Biochemist: The target is cathepsin C from Schistosoma mansoni, with this sequence: LPLEFDWTSPPDGSRSPVTPIRNQGICGSCYASPSAAALEARIRLVSNFSEQPILSPQTVVDCSPYSEGCNGGFPFLIAGKYGEDFGLPQKIVIPYTGEDTGKCTVSKNCTRYYTTDYSYIGGYYGATNEKLMQLELISNGPFPVGFEVYEDFQFYKEGIYHHTTVQTDHYNFNPFELTNHAVLLVGYGVDKLSGEPYWKVKNSWGVEWGEQGYFRILRGTDECGVESLGVRFDPVL

The starting minibinder is: QEEFKTIEEAKEKLKESKDDAEKFEELYERAKEQLEKRFGEENEEVKKTLFYLRQILMIVKDQDERRKRRRR

A model of the two together, with the target as the first chain:
Amino acid sequence: LPLEFDWTSPPDGSRSPVTPIRNQGICGSCYASPSAAALEARIRLVSNFSEQPILSPQTVVDCSPYSEGCNGGFPFLIAGKYGEDFGLPQKIVIPYTGEDTGKCTVSKNCTRYYTTDYSYIGGYYGATNEKLMQLELISNGPFPVGFEVYEDFQFYKEGIYHHTTVQTDHYNFNPFELTNHAVLLVGYGVDKLSGEPYWKVKNSWGVEWGEQGYFRILRGTDECGVESLGVRFDPVL
Amino acid sequence: QEEFKTIEEAKEKLKESKDDAEKFEELYERAKEQLEKRFGEENEEVKKTLFYLRQILMIVKDQDERRKRRRR
Repeated sequence: LPLEFDWTSPPDGSRSPVTPIRNQGICGSCYASPSAAALEARIRLVSNFSEQPILSPQTVVDCSPYSEGCNGGFPFLIAGKYGEDFGLPQKIVIPYTGEDTGKCTVSKNCTRYYTTDYSYIGGYYGATNEKLMQLELISNGPFPVGFEVYEDFQFYKEGIYHHTTVQTDHYNFNPFELTNHAVLLVGYGVDKLSGEPYWKVKNSWGVEWGEQGYFRILRGTDECGVESLGVRFDPVL
Repeated sequence: QEEFKTIEEAKEKLKESKDDAEKFEELYERAKEQLEKRFGEENEEVKKTLFYLRQILMIVKDQDERRKRRRR
């Protein structure tokens, strides 16, 4: 395995498959954004950029029976199951509003992009680990991960994030090392000055947040559960 | 018969069952009944916990269904 790899700036100088940063707003649609972004990236890679859709997280919010709109969900059930059963349409069909009206207005006749062969990295729920995530990333592209957002994360601006003990009072929300936020894993590396290994992660809180919409988080110790719930899938072309 | 006195006890017991879809579903339903009775159906922590556990139940059942198809 290489010491670092970054799909936003591929080491061979090739075109990045990572699409622009989204902003989910006040809607708890964090499971939909990285599911769409992962499929966008994997379609680009598999098709050698002959197809470059921008998909619709709003359709997931409005229409998915496998999640709860703005009240949450899991990427496994969206990038995986929803992508296989229904497919994701493009953003131009249903632009993002961040509202959960309870109405699914998407036409059955629109173009949809499907997924297949989805699983948690490692083969089953709970099997994900650091090395398997590195292999999946390099081999097949960016993928969704979950992690637990503690109160100190809201102050993140730059650097490699570590959870501090000062803000551990929210411990009663995490029943299974389950996470309360979902994001897109796009890279990994080692900080040259500190020697700290990290993941590079695409958030969905806009370009002004963090490191131009991205963040880095400690790698190798399942920091905040970030190495627990990686979801892999293949796009259907 | 298993009794869940706290939300954390329910979480821990369900975690032990994540590889057995039928057992997970049984424990989920029991946890839902007992926690709602003990803390009330409108308790926000109970509602939030049961929401996430229901999502995990869907995942566990989906994985079990896919495993059975592969064996056919």

Structural biologist: Every structure and outcome we discuss is a computed prediction, and none comes from an experiment.

Biochemist: The first candidate is Q63E. The binder's Q63, in helix 3, rests against target F76 and hydrogen-bonds to the backbone of target Y125. What happens?

Structural biologist: Predicted affinity increases, and this becomes the working design. E63 keeps both interactions and also lies against target Y124 and Y125, while binder R66 gains a hydrogen bond to the backbone of target Y118. A closer fit along this aromatic loop probably helps.

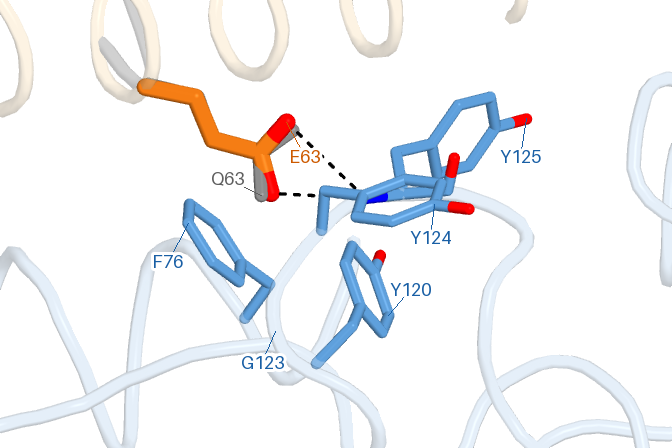
Q63E with target F76, Y124 and Y125, showing the old side chain in gray, the new one in orange and target residues in blue. Dashes in these pictures mark polar contacts in a single prediction; the text goes by what most predictions agree on, which may be fewer bonds.

Biochemist: Next is F51R+Y52F+I56M, all in helix 3. F51 touches target E68 and G72, Y52 meets target F74, and I56 meets target Y125.

Structural biologist: The combination is predicted to be advantageous and is carried forward. On the target, R51 contacts E68 and N71, F52 spans F74 and F176, and M56 reaches F74, Y125 and F176. Binder I59 loses target Y120. Broader nonpolar contact and a positive charge near E68 could both contribute, but this candidate cannot separate them.

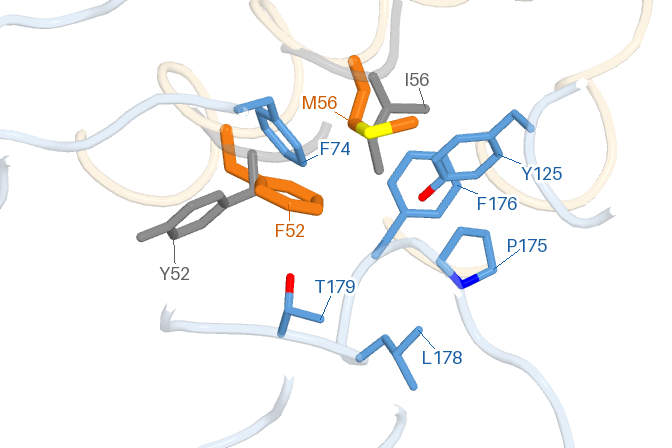
Y52F and I56M with target F74, Y125 and F176.

Biochemist: What about R51K? The arginine lies against target E68 and N71.

Structural biologist: Computed binding is about the same, so R51 stays. Lysine retains E68 but not N71, which suggests that the N71 contact is dispensable.

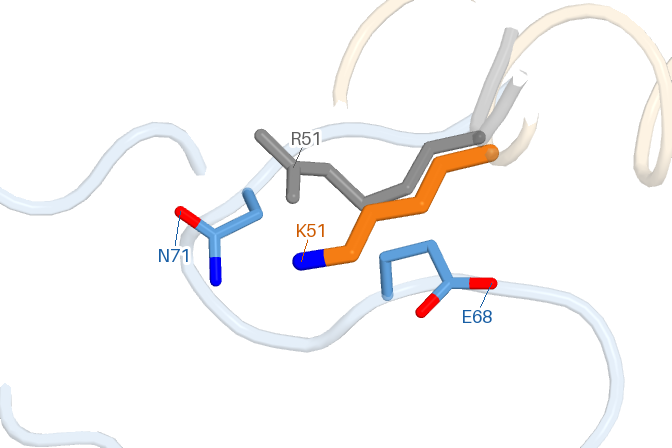
R51K beside target E68 and N71.

Biochemist: R66Q alters a helix 3 arginine that forms a salt bridge with target E84, touches target Y118 and hydrogen-bonds to its backbone. How does that fare?

Structural biologist: Computed binding goes up, and Q66 joins the working design. The glutamine only grazes target F76 and Y118, and the salt bridge is gone. The contacts do not explain the gain.

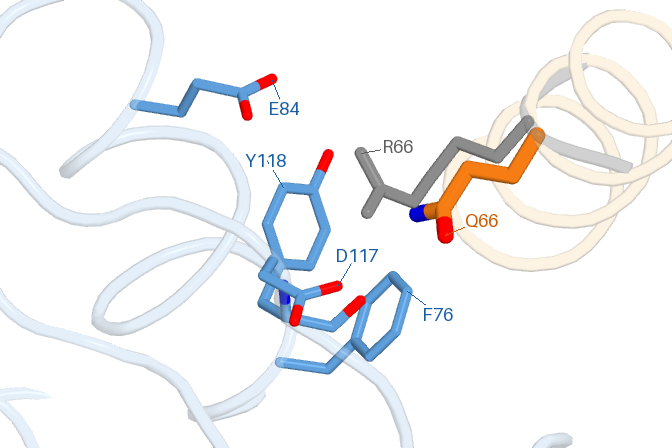
R66Q with target F76, E84 and Y118.

Biochemist: In helix 1, K15 sits against target N174 and F176. What does K15F do?

Structural biologist: It is predicted to be tolerated, without benefit, and K15 remains. The ring meets target P175 and F176. Binder E8 and E12 also reach target Y171, and binder K11 forms a salt bridge with target E177. This loop may accept several roughly equivalent arrangements.

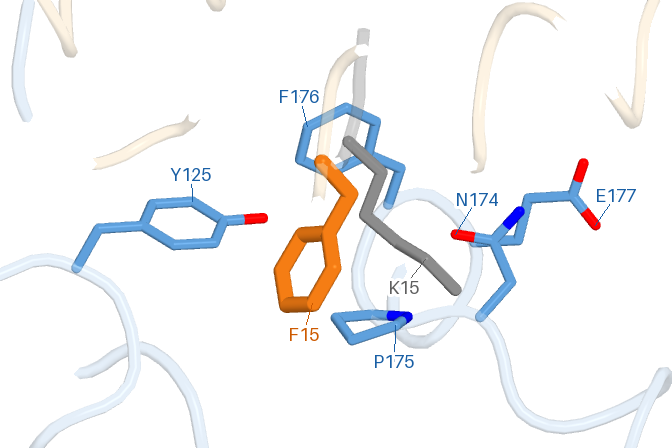
K15F near target N174, P175 and F176.

Biochemist: Now K15I+M58W+D62F. On the target, K15 touches N174 and F176, and M58 touches Y66 and L77. D62, in helix 3 like M58, contacts target F76, pairs with K81 and hydrogen-bonds to Y118.

Structural biologist: Predicted affinity decreases, so none is kept. I15 meets target N174 and E177, W58 adds target P65, and F62 lies against target Y66, L77 and K81 without the aspartate's polar bonds. Despite some new contacts elsewhere, binder F24 loses target F176 and binder M56 loses target F74. Two large rings a turn apart may disturb how the helix sits, though no single change can be blamed.

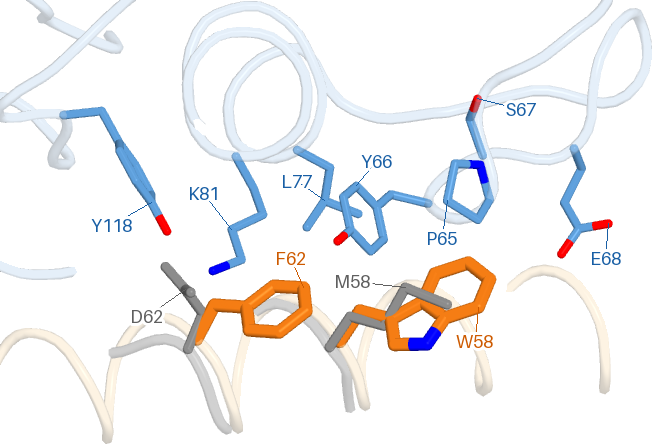
D62F and M58W with target P65, Y66, L77 and K81.

Biochemist: And E12R+M58F+Q66I? E12, in helix 1, is near the like charge of target E177. M58 touches target Y66 and L77, and Q66 brushes target F76 and Y118.

Structural biologist: Together they are predicted to be damaging, and the working design stands. R12 finds no stable partner, F58 keeps the methionine's neighbours, and I66 only skims Y118. Binder E8 and K11 gain contacts, but binder F24 and L53 both lose target F176. That loss may outweigh any relief of charge repulsion.

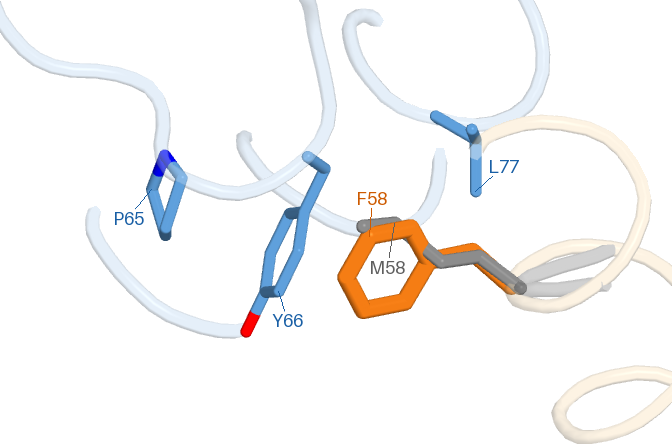
M58F with target P65, Y66 and L77.

Biochemist: M56 reaches target F74, Y125 and F176. How does M56L compare?

Structural biologist: Computed binding goes down, so methionine stays. Leucine holds F74 and Y125 but misses F176, and the binder shifts on the target. F176 leaves binder K15 and F24 for binder F4. The longer, flexible methionine seems to span the three rings in a way that branched leucine cannot.

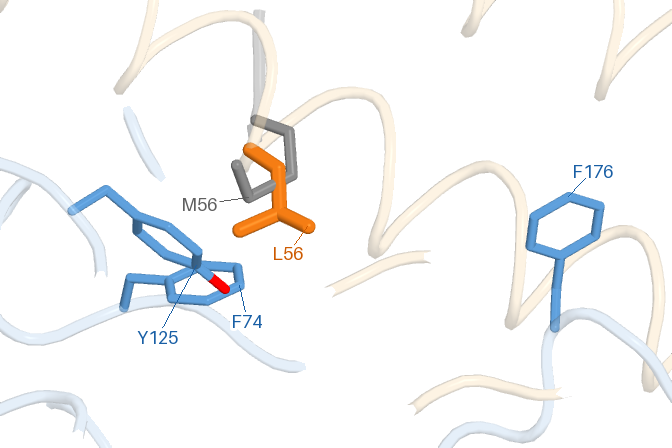
M56L among target F74, Y125 and F176.

Biochemist: Consider R51K+Q55L+M58Q. R51 contacts target E68 and N71, and M58 contacts target Y66 and L77. Between them on the helix, Q55 touches target F74 and hydrogen-bonds to the backbone of G73.

Structural biologist: This set lowers predicted affinity and is dropped. K51 keeps only E68, Q58 retains both neighbours, and L55 meets target S67, F74 and L77 without the hydrogen bond. Binder F52 also loses target F74 and F176. Since R51K alone is neutral, the likelier causes are the missing bond at 55 or a polar group in the nonpolar surroundings of 58.

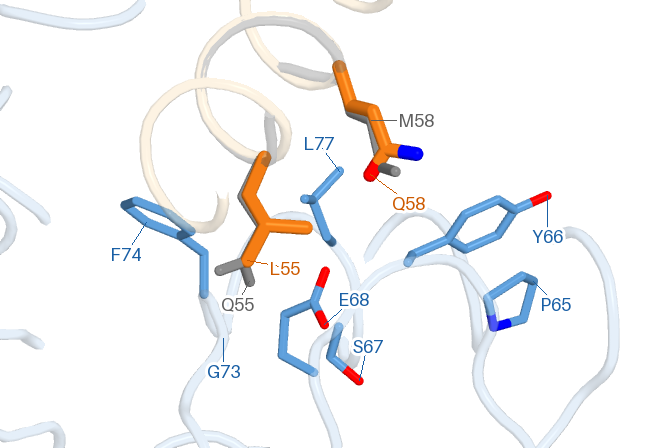
Q55L and M58Q with target Y66, G73, F74 and L77.

Biochemist: What of R51N, again replacing the arginine beside target E68 and N71?

Structural biologist: Predicted affinity hardly moves, and the change is not adopted. N51 touches only E68, while binder K15 gains a salt bridge with target E177. A positive charge at 51 appears unnecessary.

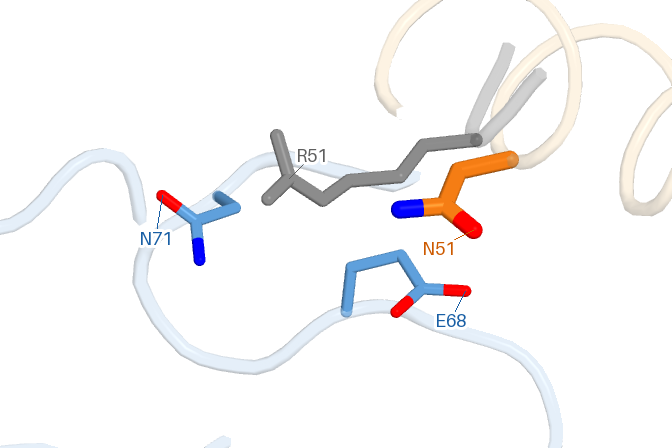
R51N beside target E68 and N71.

Biochemist: D62V replaces the aspartate that touches target F76 and bonds to K81 and Y118. What follows?

Structural biologist: Valine is predicted to be tolerated, though D62 stays. It loses the salt bridge and hydrogen bond but still touches all three residues. Compact nonpolar contact can apparently stand in for those bonds.

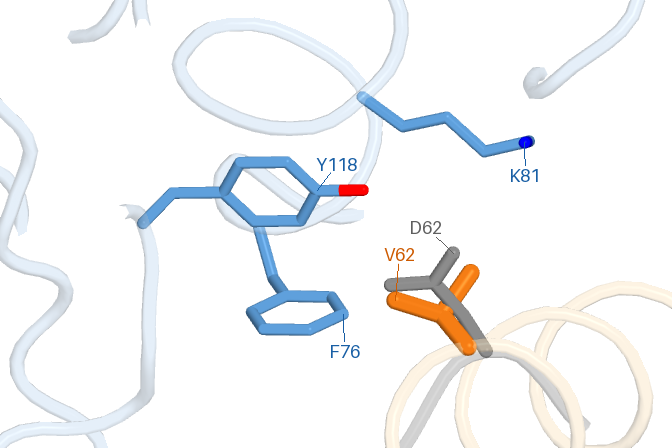
D62V with target F76, K81 and Y118.

Biochemist: And D62W, starting from those same contacts with target F76, K81 and Y118?

Structural biologist: Computed binding goes down sharply, and the candidate is discarded. Tryptophan touches target F76, Y118 and S119 but loses K81 altogether. Valine manages without the polar bonds, so bulk is the more probable problem.

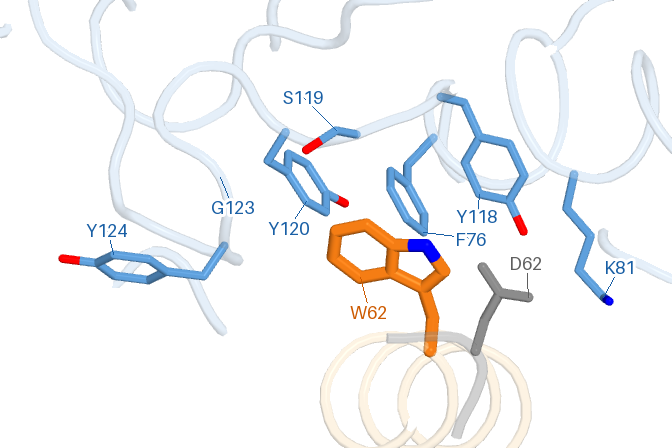
D62W with target F76, K81, Y118 and S119.

Biochemist: F52 rests on target F74 and F176. What is the effect of F52I?

Structural biologist: There is little difference in computed binding, and F52 remains. Isoleucine makes only glancing contact with the two rings. New contacts from helix 1, including a salt bridge from binder K11 to target E177, may compensate.

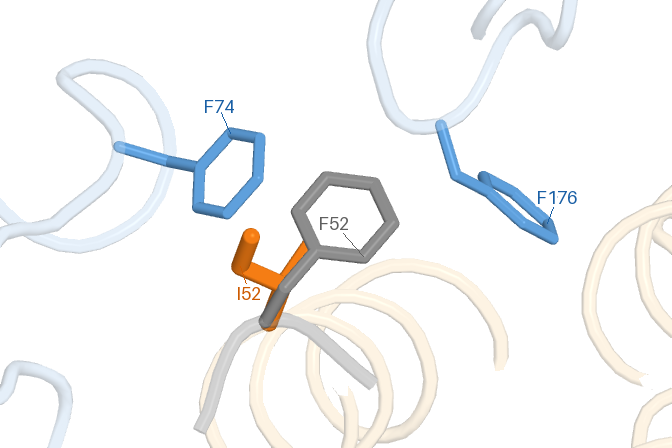
F52I with target F74 and F176.

Biochemist: F52Y restores the starting residue at that site against target F74 and F176. Does it matter?

Structural biologist: It is predicted to be neutral, so the working design keeps F52. Tyrosine contacts both rings and hydrogen-bonds to the backbone of target P175 and F176, perhaps just repaying the cost of taking its hydroxyl out of water. This hints that Y52F contributes little to the earlier three-change gain.

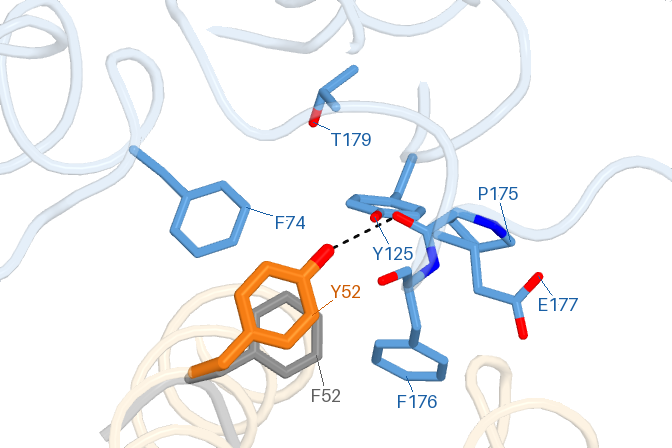
F52Y with target F74, P175 and F176.

Biochemist: Next comes K11Y+K15R+M58L. In helix 1, K11 lightly brushes target F176 and E177, and K15 touches target N174 and F176. M58 lies on target Y66 and L77.

Structural biologist: Predicted affinity increases slightly, and all three enter the working design. Y11 settles against F176, R15 meets target P175 and F176, and binder L14 now reaches F176 too. L58 keeps the same partners. Fuller enclosure of F176 is a plausible reason, although no change is isolated.

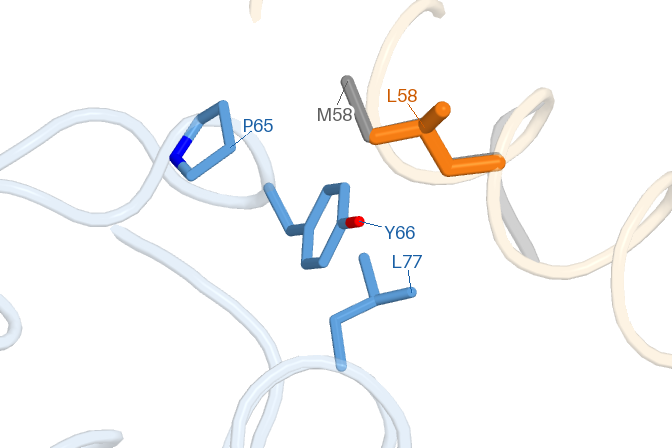
M58L with target P65, Y66 and L77.

Biochemist: With Y11 against target F176, what does Y11F do?

Structural biologist: Computed binding holds about level, and Y11 stays. F11 touches target N174 and P175 as well as F176, while binder I59 loses target Y125. The hydroxyl seems unimportant.

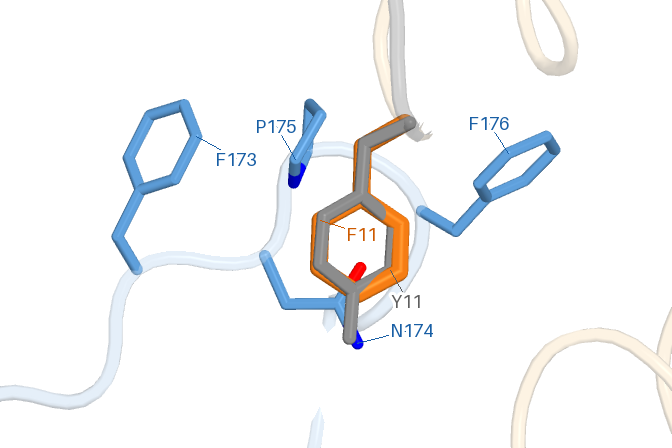
Y11F with target N174, P175 and F176.

Biochemist: Which design is best overall?

Structural biologist: The one carrying K11Y+K15R+F51R+Y52F+I56M+M58L+Q63E+R66Q. Its predicted binding is far better than that of the starting design, and its interface is modelled with confidence. Its sequence is: QEEFKTIEEAYEKLRESKDDAEKFEELYERAKEQLEKRFGEENEEVKKTLRFLRQMLLIVKDEDEQRKRRRR

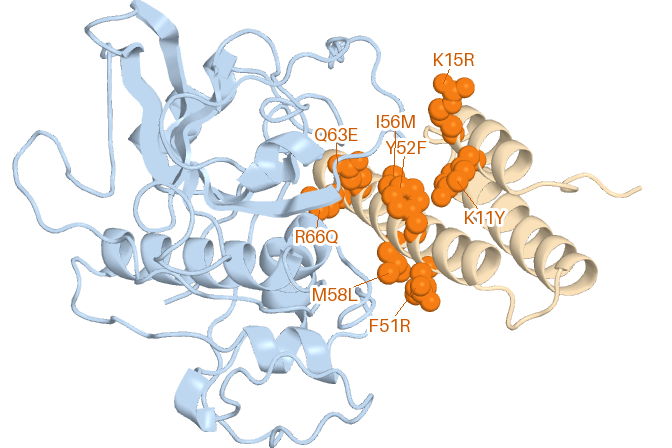
The whole final complex, with the target in pale blue, the binder in pale orange and side chains that differ from the start as orange spheres.

Biochemist: So what does this target want from a binder?

Structural biologist: The predictions favor nonpolar side chains along helix 3, set against the target's aromatic surface. Methionine is preferred to leucine at binder position 56, where it spans target F74, Y125 and F176. Binder I59, never varied, covers target F74, F76, L77 and Y125, and leucine or methionine at 58 suits target Y66 and L77. Binder Y11, L14, R15, F24, F52 and L53 gather around target F176.

Among the binder's polar positions, the predictions favor glutamate over glutamine at 63, glutamine over arginine at 66, and a small residue such as aspartate or valine at 62. In the final model, binder R54 pairs with target E68, and Q55, E63 and Q66 hydrogen-bond to the target backbone. Positions 51 and 52 are more forgiving: 51 accepts arginine, lysine or asparagine, and 52 accepts phenylalanine, tyrosine or isoleucine.

The clearest things to avoid are tryptophan at 62 and leucine at 56. Aromatic residues or glutamine at 58, and leucine at 55, are also suspect, but their predicted cost appears only alongside other changes.